Scientist: A tryptophan sits in a loop of our target, the MRH domain of human glucosidase 2 subunit beta. The binder is an antibody Fv.

Target: SQCYELTTNEYVYRLCPFKLVSQKPKLGGSPTSLGTWGSWIGPDHDKFSAMKYEQGTGCWQGPNRSTTVRLLCGKETMVTSTTEPSRCEYLMELMTPAACPE

Starting binder: VH: QVQLQQSGPRLVRPSQTLSLTCAISGDSISSTSAAWSWIRQSPSRGLEWLGRTLYRSSFRNDYAVSVKSRITVNPDTSRNQFTLQLNSVTPEDTALYYCARYDIGRPGDPNAKVYWGQGTLVTVSS VL: QSALTQPASVSGSPGQSITISCTGTSSDIGRFDSPSWYQQHPDKAPKVLLYEVNIRPSGVSSRFSGSKSGNTASLTISGLQAEDQADYHCSSKDSNNTYVFGGGTKLTVL

Modelled complex:
């Protein structure tokens, strides 16, 4: 199975579809789990538009890490952004031809 | 800045419910960056984390196993406060009770700060 | 009995380094994201010194450092100063997603 990475200033974020989302410090260190594959969580009319990864590594005084991966139509499969809109809860965008309308 | 002001009775009879309130100023109880906790301290038991509430799409609570059957932490968004209710108290619940606001931290975050209330010494005695 | 074991007391002289240990299990101290350390002066609320083993919040002196080997964590205070005289508590997340504390260590600076 193939994994996709996004490198930022502090971390390399890695998505292995249907397995794991993780982050690894860019300057070295062990990866931290941002969640393991849970379920599809898209709205009723577009169920397969978002993936949920849950039960990641615990966060100091917060929830266990989790990630929502939104799938967007694109020519190639690649992770285009990772943000943390609430601490220890991540939002990742994955471009993929699989998300395009037929 | 953030300030936590505690209130509640200092004497509670055995078998009754201990109720303490922590009023928040300088922040919102619905902040997704914060965990709102109750911690107590006694000479015999030291520091004990009792429980917390935190907000994501709704409030989520976690409680220490030792008190889980007796504790409730109630957030109140309209008054910007949270309460501790501890049922069926015994003299072993005598302690100095603190409310606290924790910044929810992550690896590499140097700004995980904790703000404490002033503390309330509660005696459980006949 | 506290879930985490700390020595009851430690002493040192100004300028020396001291280490305070905190021993638990694989379900608490052995967890990736544990422990944290608190400093508490008399009649005051505890203050976080370190979290997630060795991360210092803003405003905490670099004289405080943390490490962990297996199920034993250590707080090291270098360049000991009179103001370091306080109680020190370790804390850890446990397998129940809750928190436990050690019994505390009284540090005396002679």
């Amino acid at each position: 199975s193939q994994c996709y990475e996004l490198t930022t200033n502090e971390y390399v974020y890695r998505l292995c579809p249907f397995k794991l989302v993780s982050q690894k410090p860019k300057l070295g260190g062990s990866p931290t789990s941002l969640g393991t594959w849970g379920s599809w969580i898209g709205p009723d009319h577009d169920k397969f538009s978002a993936m949920k990864y849950e039960q990641g590594t615990g966060c100091w005084q917060g929830p266990n890490r989790s990630t929502t991966v939104r799938l967007l139509c694109g020519k190639e499969t690649m992770v285009t952004s990772t943000t943390e809109p609430s601490r220890c809860e991540y939002l990742m965008e994955l471009m993929t031809p699989a998300a395009c309308p037929e | 800045q953030v300030q936590l002001q505690q209130s509640g009775p200092r004497l509670v009879r055995p078998s009754q419910t201990l109720s303490l309130t922590c009023a928040i100023s300088g922040d919102s109880i619905s902040s997704t960056s914060a965990a709102w906790s109750w911690i107590r301290q006694s000479p015999s038991r030291g520091l004990e984390w009792l429980g917390r509430t935190l907000y994501r799409s709704s409030f989520r609570n976690d409680y220490a196993v030792s008190v889980k059957s007796r504790i409730t932490v109630n957030p109140d968004t309209s008054r910007n406060q949270f309460t501790l209710q501890l049922n069926s108290v015994t003299p072993e619940d005598t302690a100095l009770y603190y409310c606290a606001r924790y910044d929810i931290g992550r690896p590499g975050d140097p700004n995980a700060k904790v703000y404490w209330g002033q503390g309330t010494l509660v005696t459980v005695s006949s | 009995q506290s879930a985490l074991t700390q020595p009851a007391s430690v002493s040192g002289s100004p300028g020396q380094s001291i280490t305070i240990s905190c021993t638990g299990t694989s379900s608490d101290i052995g967890r990736f994201d544990s422990p944290s350390w608190y400093q508490q002066h008399p009649d005051k609320a505890p203050k976080v010194l370190l979290y997630e083993v060795n991360i210092r919040p803003s405003g905490v002196s670099s004289r405080f450092s943390g490490s962990k080997s297996g199920n034993t964590a250590s707080l090291t205070i270098s360049g000991l100063q009179a103001e370091d005289q306080a109680d020190y508590h370790c804390s850890s997340k446990d397998s129940n997603n809750t928190y436990v504390f050690g019994g505390g260590t009284k540090l005396t600076v002679l």

How does the antibody meet that tryptophan?

Colleague: It surrounds target W60 with HC Y102, HC A112, LC V48, LC Y51 and LC E52. HC and LC mark the binder's heavy and light chains, each numbered sequentially; unprefixed residues are the target's. HC R52 and LC Y99 hydrogen-bond to the backbone of Q61, while salt bridges reach E84, R87 and E89. All structures and binding effects here are computed predictions, not measurements.

Scientist: Taking the best design so far as the parent, briefly describe the consequence of HC R52D with LC Y99S.

Colleague: A large predicted decline. Both original side chains hold the Q61 backbone, and shorter ones may not reach it. The mutant cannot be placed reliably, so its contacts are unknown.

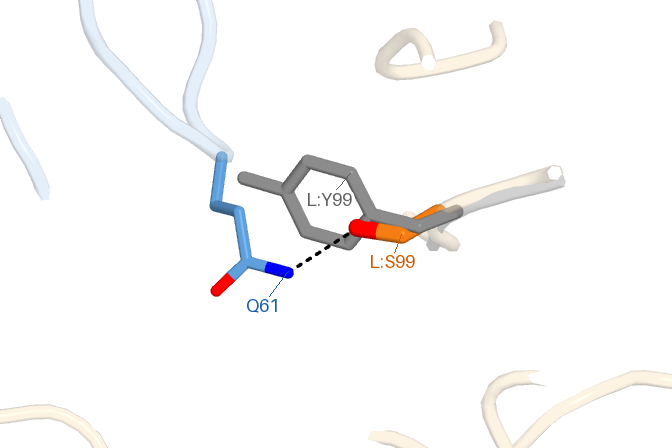
LC Y99S near target Q61, with the parent overlaid on the new pose, the old side chain gray, the new one orange and the target blue. In every panel, a dashed line is a polar contact in that particular model; a bond that most other predictions lack is treated as absent in the text.

Scientist: With HC I104H, does the binder become less sticky?

Colleague: Yes, it is predicted to. This CDR-H3 isoleucine lies against Q61, G62 and R87, and its backbone hydrogen-bonds to R87. Histidine bonds to the Q61 backbone instead. Despite gains elsewhere, the HC G105 backbone bond to W60 and the HC R106 salt bridge to E84 disappear, suggesting that the polar ring unsettles the loop.

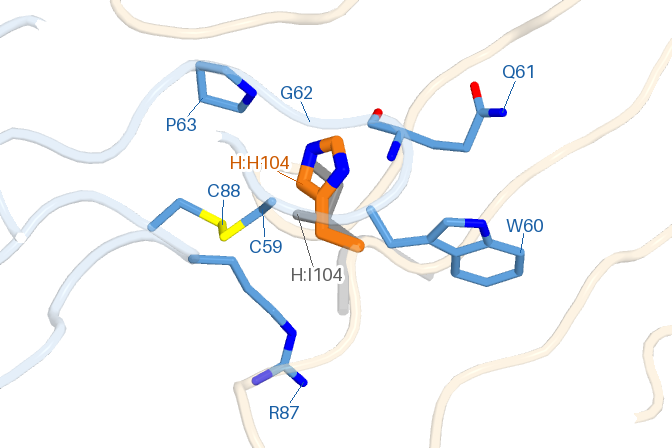
HC I104H among target Q61, G62 and R87.

Scientist: Is the effect of HC Y102H, HC R106L and LC Y99H on affinity positive, negative or null?

Colleague: Strongly negative, as modelled. In the parent, the tyrosines together cover W60 and Q61, and the arginine pairs with E84. Smaller rings and a lost charge could both hurt, but no dependable structure emerges.

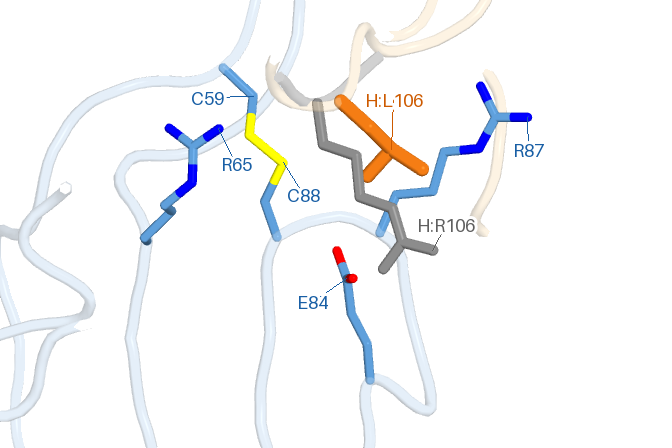
HC R106L near target R65, E84 and R87.

Scientist: If we introduce HC S37Q, HC R60H and HC I104Q, should we expect improvement?

Colleague: No, expect a steep decline. The serine only grazes Q61, but the arginine pairs with E89 and the isoleucine supplies nonpolar contact around Q61 and R87. The mutant's placement is uncertain, and no single mutation can be blamed.

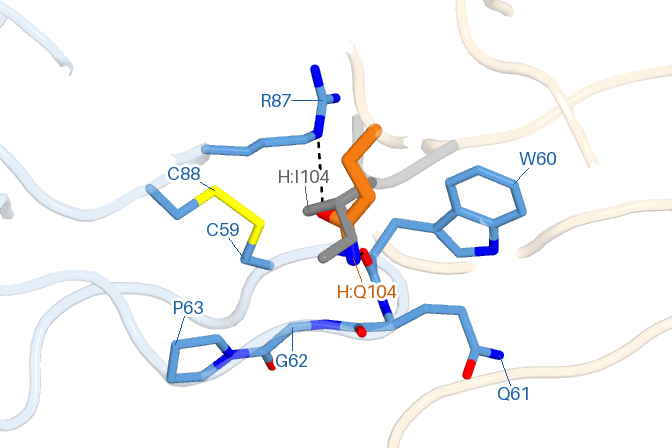
HC I104Q beside target Q61, G62 and R87.

Scientist: Would you call HC I104W with LC Y51I a stronger or weaker binder?

Colleague: Weaker, by prediction. LC I51 still touches W60. HC W104 keeps the backbone bond to R87 but trades Q61 and G62 for C59, W60 and C88, while HC R56 loses its bond to R87. The added bulk may shift the fit, though the lost light-chain ring could also matter.

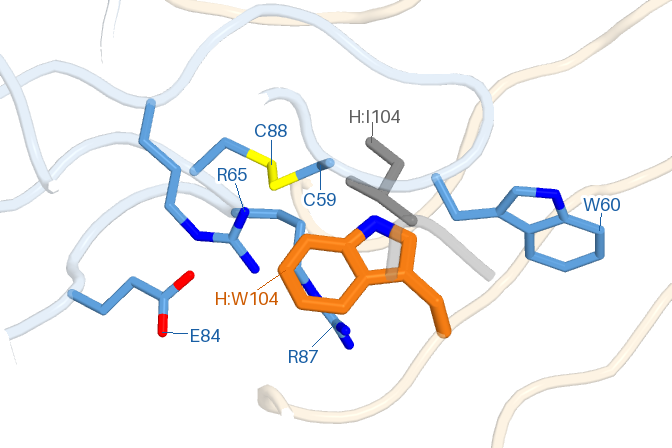
HC I104W near target C59, W60, R87 and C88, with the parent overlaid on the new pose.

Scientist: Sum up HC R56H, LC S36Y and LC E52Q together.

Colleague: A large computed decline. HC R56 pairs with E89 and bonds to the R87 backbone, LC E52 bonds to the W60 backbone, and LC S36 brushes W60. Histidine may fall short, or tyrosine may crowd W60, but there is no trustworthy pose to check.

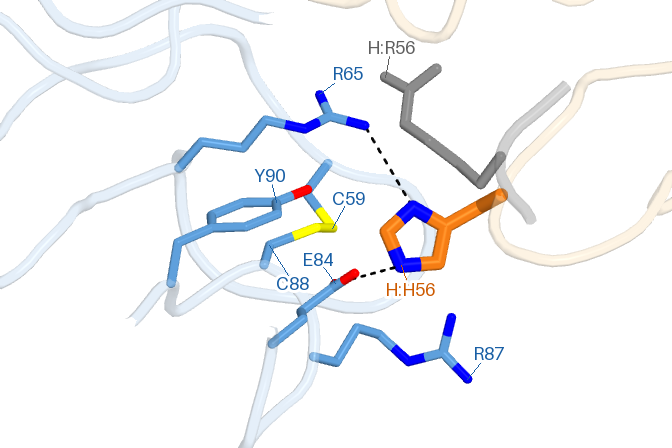
HC R56H with target R65, E84 and R87, with the parent overlaid on the new pose.

Scientist: Does LC F32L make the binder less sticky?

Colleague: No, about equally sticky in the prediction. Neither side chain holds a lasting target contact at this CDR-L1 position. Contacts shift elsewhere, including a new HC D103 salt bridge to R87, without net benefit. The starting design remains the parent.

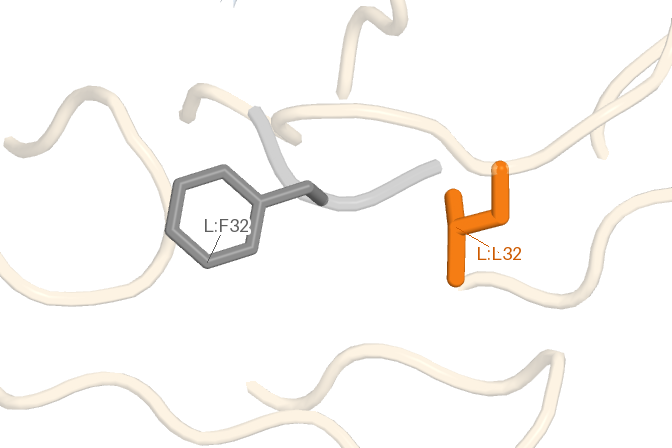
LC F32L, with the parent overlaid on the new pose and no target residue close enough to draw.

Scientist: Is the effect of HC G105P with LC S34Q positive, negative or null?

Colleague: Strongly positive for predicted affinity, and this mutant becomes the parent. Proline exchanges glycine's backbone hydrogen bond to W60 for packing against it. In CDR-L1, glutamine reaches where serine does not, bonding to the G58 and C59 backbones and touching W60. HC T32 also gains a backbone bond to R87. Enclosing W60 from both chains plausibly helps, though the credit cannot be divided.

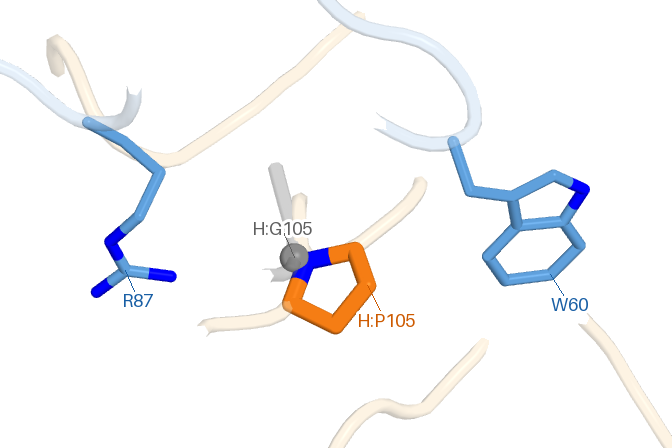
HC G105P beside target W60 and R87.

Scientist: Should we expect HC P107I to improve the binder?

Colleague: Yes, improvement is expected, and the mutation carries forward. Isoleucine keeps proline's backbone bond to Y11 and its contacts with Y11 and R65, then adds Q23 and T32. The branched nonpolar side chain seems to cover more of the target's strands.

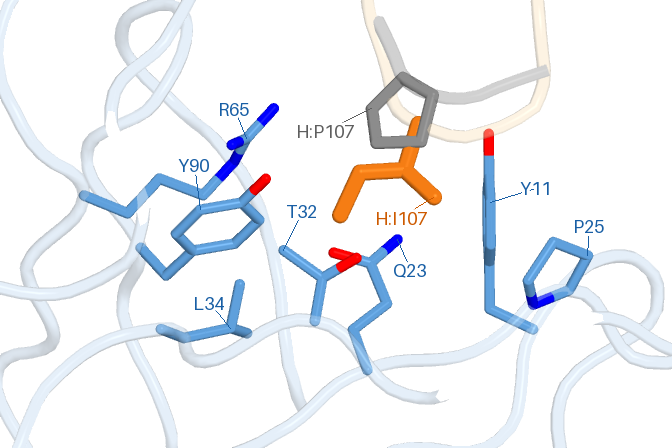
HC P107I against target Y11, Q23, T32 and R65.

Scientist: With HC R56K, HC A112V and LC Y51F, is the result stronger or weaker?

Colleague: Slightly stronger as modelled, so all three join the parent. Lysine loses arginine's salt bridge to E89 but still touches P63 and E89, keeps the R87 backbone bond and adds a hydrogen bond to S86. Valine just reaches W60, where alanine no longer has stable contact, and phenylalanine rests against W60 as tyrosine does. The source of the small gain is unclear.

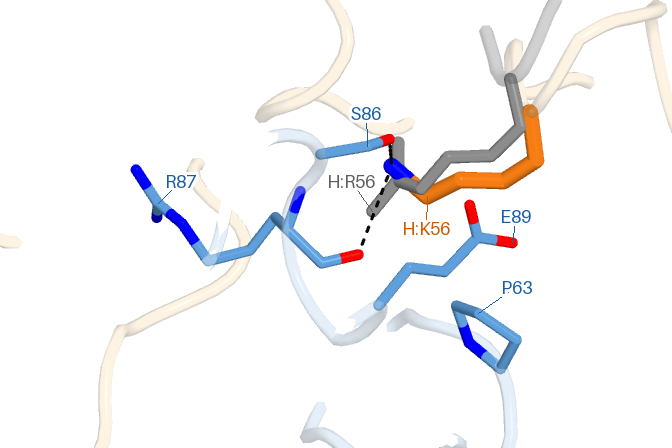
HC R56K among target P63, S86, R87 and E89.

Scientist: In brief, what follows from LC Q34W with LC F51I?

Colleague: A predicted decline. Tryptophan finds no stable contact, forfeiting glutamine's bonds to G58 and C59. Isoleucine still touches W60, but LC S36 and LC E52 no longer do. The light chain's hold on this region appears to loosen.

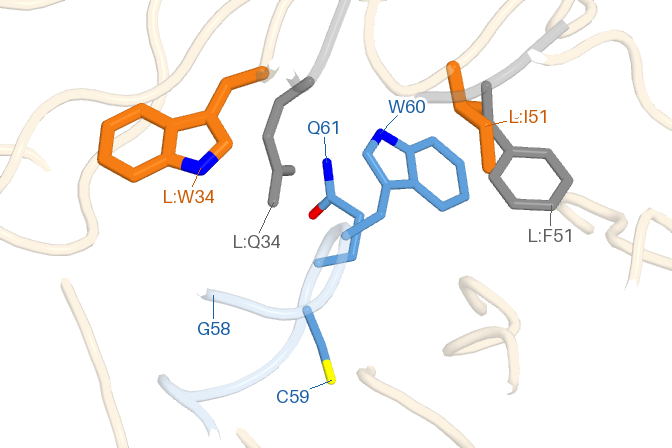
LC Q34W and LC F51I around target G58, C59, W60 and Q61.

Scientist: With LC Q34I and LC Y99T, does the binder become less sticky?

Colleague: Yes, that is the prediction. Isoleucine touches G58, but its side chain cannot form glutamine's hydrogen bonds. Threonine loses tyrosine's hold on Q61, and HC R52 also releases the Q61 backbone. Lost bonding to the target backbone is a likely cause, with either mutation potentially responsible.

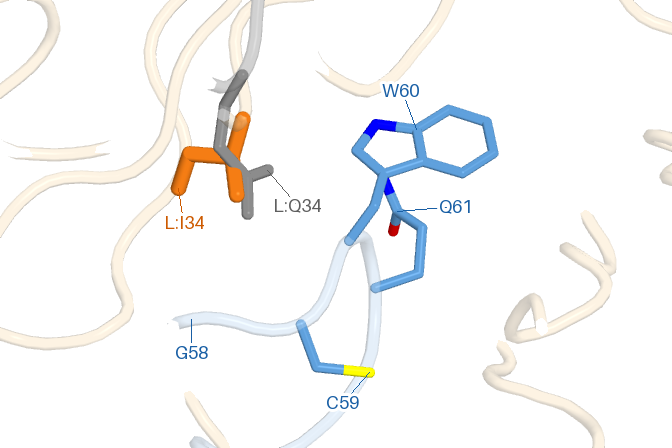
LC Q34I beside target G58, C59 and W60.

Scientist: Is the effect of LC F51Y alone positive, negative or null?

Colleague: Essentially null, as computed. Either ring lies against W60, suggesting that the hydroxyl matters little. The parent keeps phenylalanine.

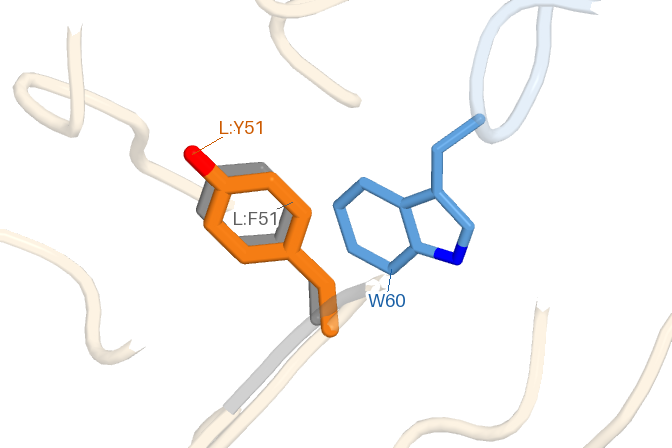
LC F51Y next to target W60.

Scientist: If we introduce HC P105F and LC Q34E, should the binder improve?

Colleague: No, expect a large decline. Phenylalanine restores the backbone bond to W60 but loses proline's packing. Glutamate touches W60 without bonding to G58 or C59, probably because it lacks glutamine's hydrogen-donating amide. Further away, HC T32 lets go of S86 and R87, and HC R60 loses its salt bridge to E89. Either mutation could drive this.

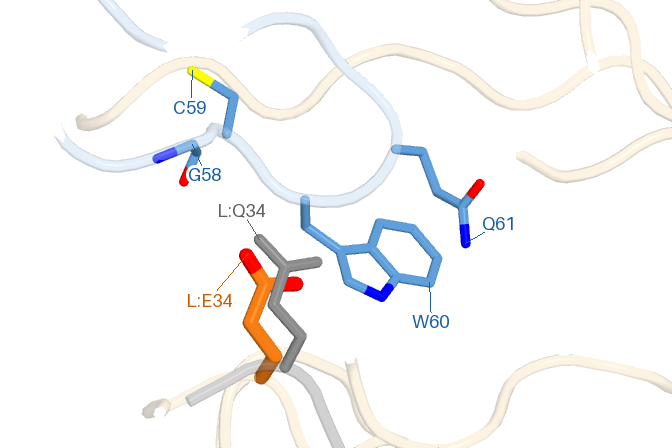
LC Q34E near target G58, C59 and W60.

Scientist: Would HC L54Y, HC Y102F and LC Y99R give a stronger or weaker binder?

Colleague: Neither; predicted binding is comparable, and the parent stays. HC Y54 settles against P63, which leucine only skims, and HC F102 keeps the contacts with W60 and Q61. LC R99 loses tyrosine's bond to the Q61 backbone. That bond may be dispensable, or new contacts may offset it, including an HC R52 bond to the G62 backbone.

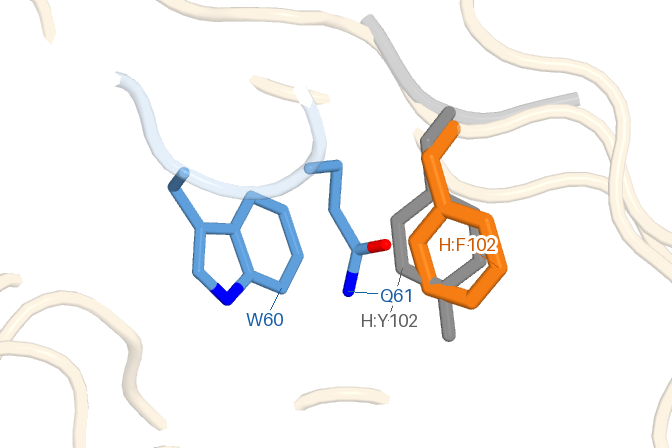
HC Y102F against target W60 and Q61.

Scientist: Describe the binding consequence of HC S33Q with HC R52Y.

Colleague: None of note is predicted, and neither is kept. Glutamine touches R87 as serine does. Tyrosine leans on Q61 in place of arginine's hydrogen bond to its backbone, so packing may substitute for bonding here.

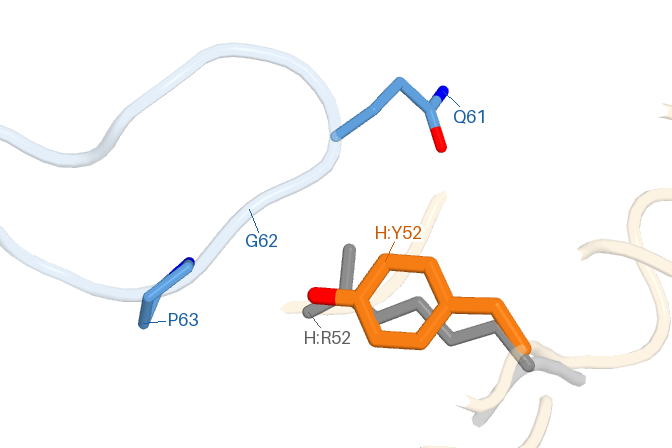
HC R52Y near target Q61, G62 and P63.

Scientist: Which design is best overall?

Colleague: The one carrying HC R56K, HC G105P, HC P107I, HC A112V, LC S34Q and LC Y51F. Its predicted binding is far better than the starting design's, and its interface is modelled with confidence.

Final binder: VH: QVQLQQSGPRLVRPSQTLSLTCAISGDSISSTSAAWSWIRQSPSRGLEWLGRTLYKSSFRNDYAVSVKSRITVNPDTSRNQFTLQLNSVTPEDTALYYCARYDIPRIGDPNVKVYWGQGTLVTVSS VL: QSALTQPASVSGSPGQSITISCTGTSSDIGRFDQPSWYQQHPDKAPKVLLFEVNIRPSGVSSRFSGSKSGNTASLTISGLQAEDQADYHCSSKDSNNTYVFGGGTKLTVL

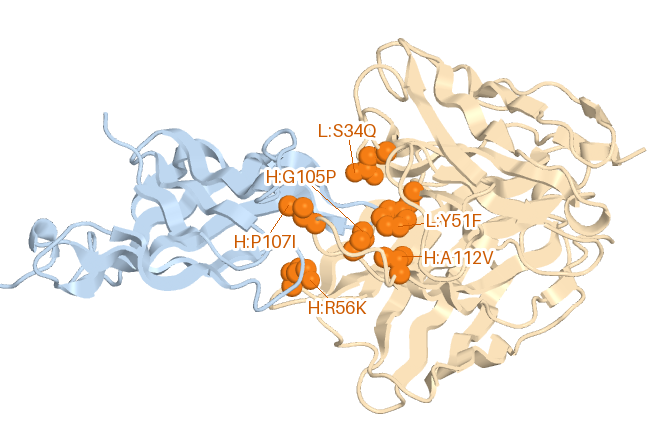
The whole final complex, with the target pale blue, the binder pale orange and side chains that differ from the start as orange spheres.

Scientist: So what does this target want from a binder?

Colleague: The predictions favor a largely nonpolar enclosure for W60, built from HC Y102, HC P105, LC V48 and an aromatic ring at LC 51, either phenylalanine or tyrosine. Beside it, they favor LC Q34, whose neutral amide reaches the G58 and C59 backbones, although its benefit appears only together with HC P105. HC I107 helps on its own, apparently by extending nonpolar contact to Q23 and T32.

Around Q61 and R87, they favor isoleucine at HC 104. HC R52 and LC Y99 hold the Q61 backbone, and other large side chains are tolerated there in the combinations tried. Basic residues suit the acidic positions: HC R106 at E84, and HC R60 and HC K56 at E89.

They disfavor histidine at HC 104. Less certainly, because the mutations come in groups, they argue against tryptophan or glutamine there, short side chains at HC 52 and LC 99, isoleucine at LC 51, removing those positive charges, and replacing LC Q34 with a hydrophobic or acidic residue.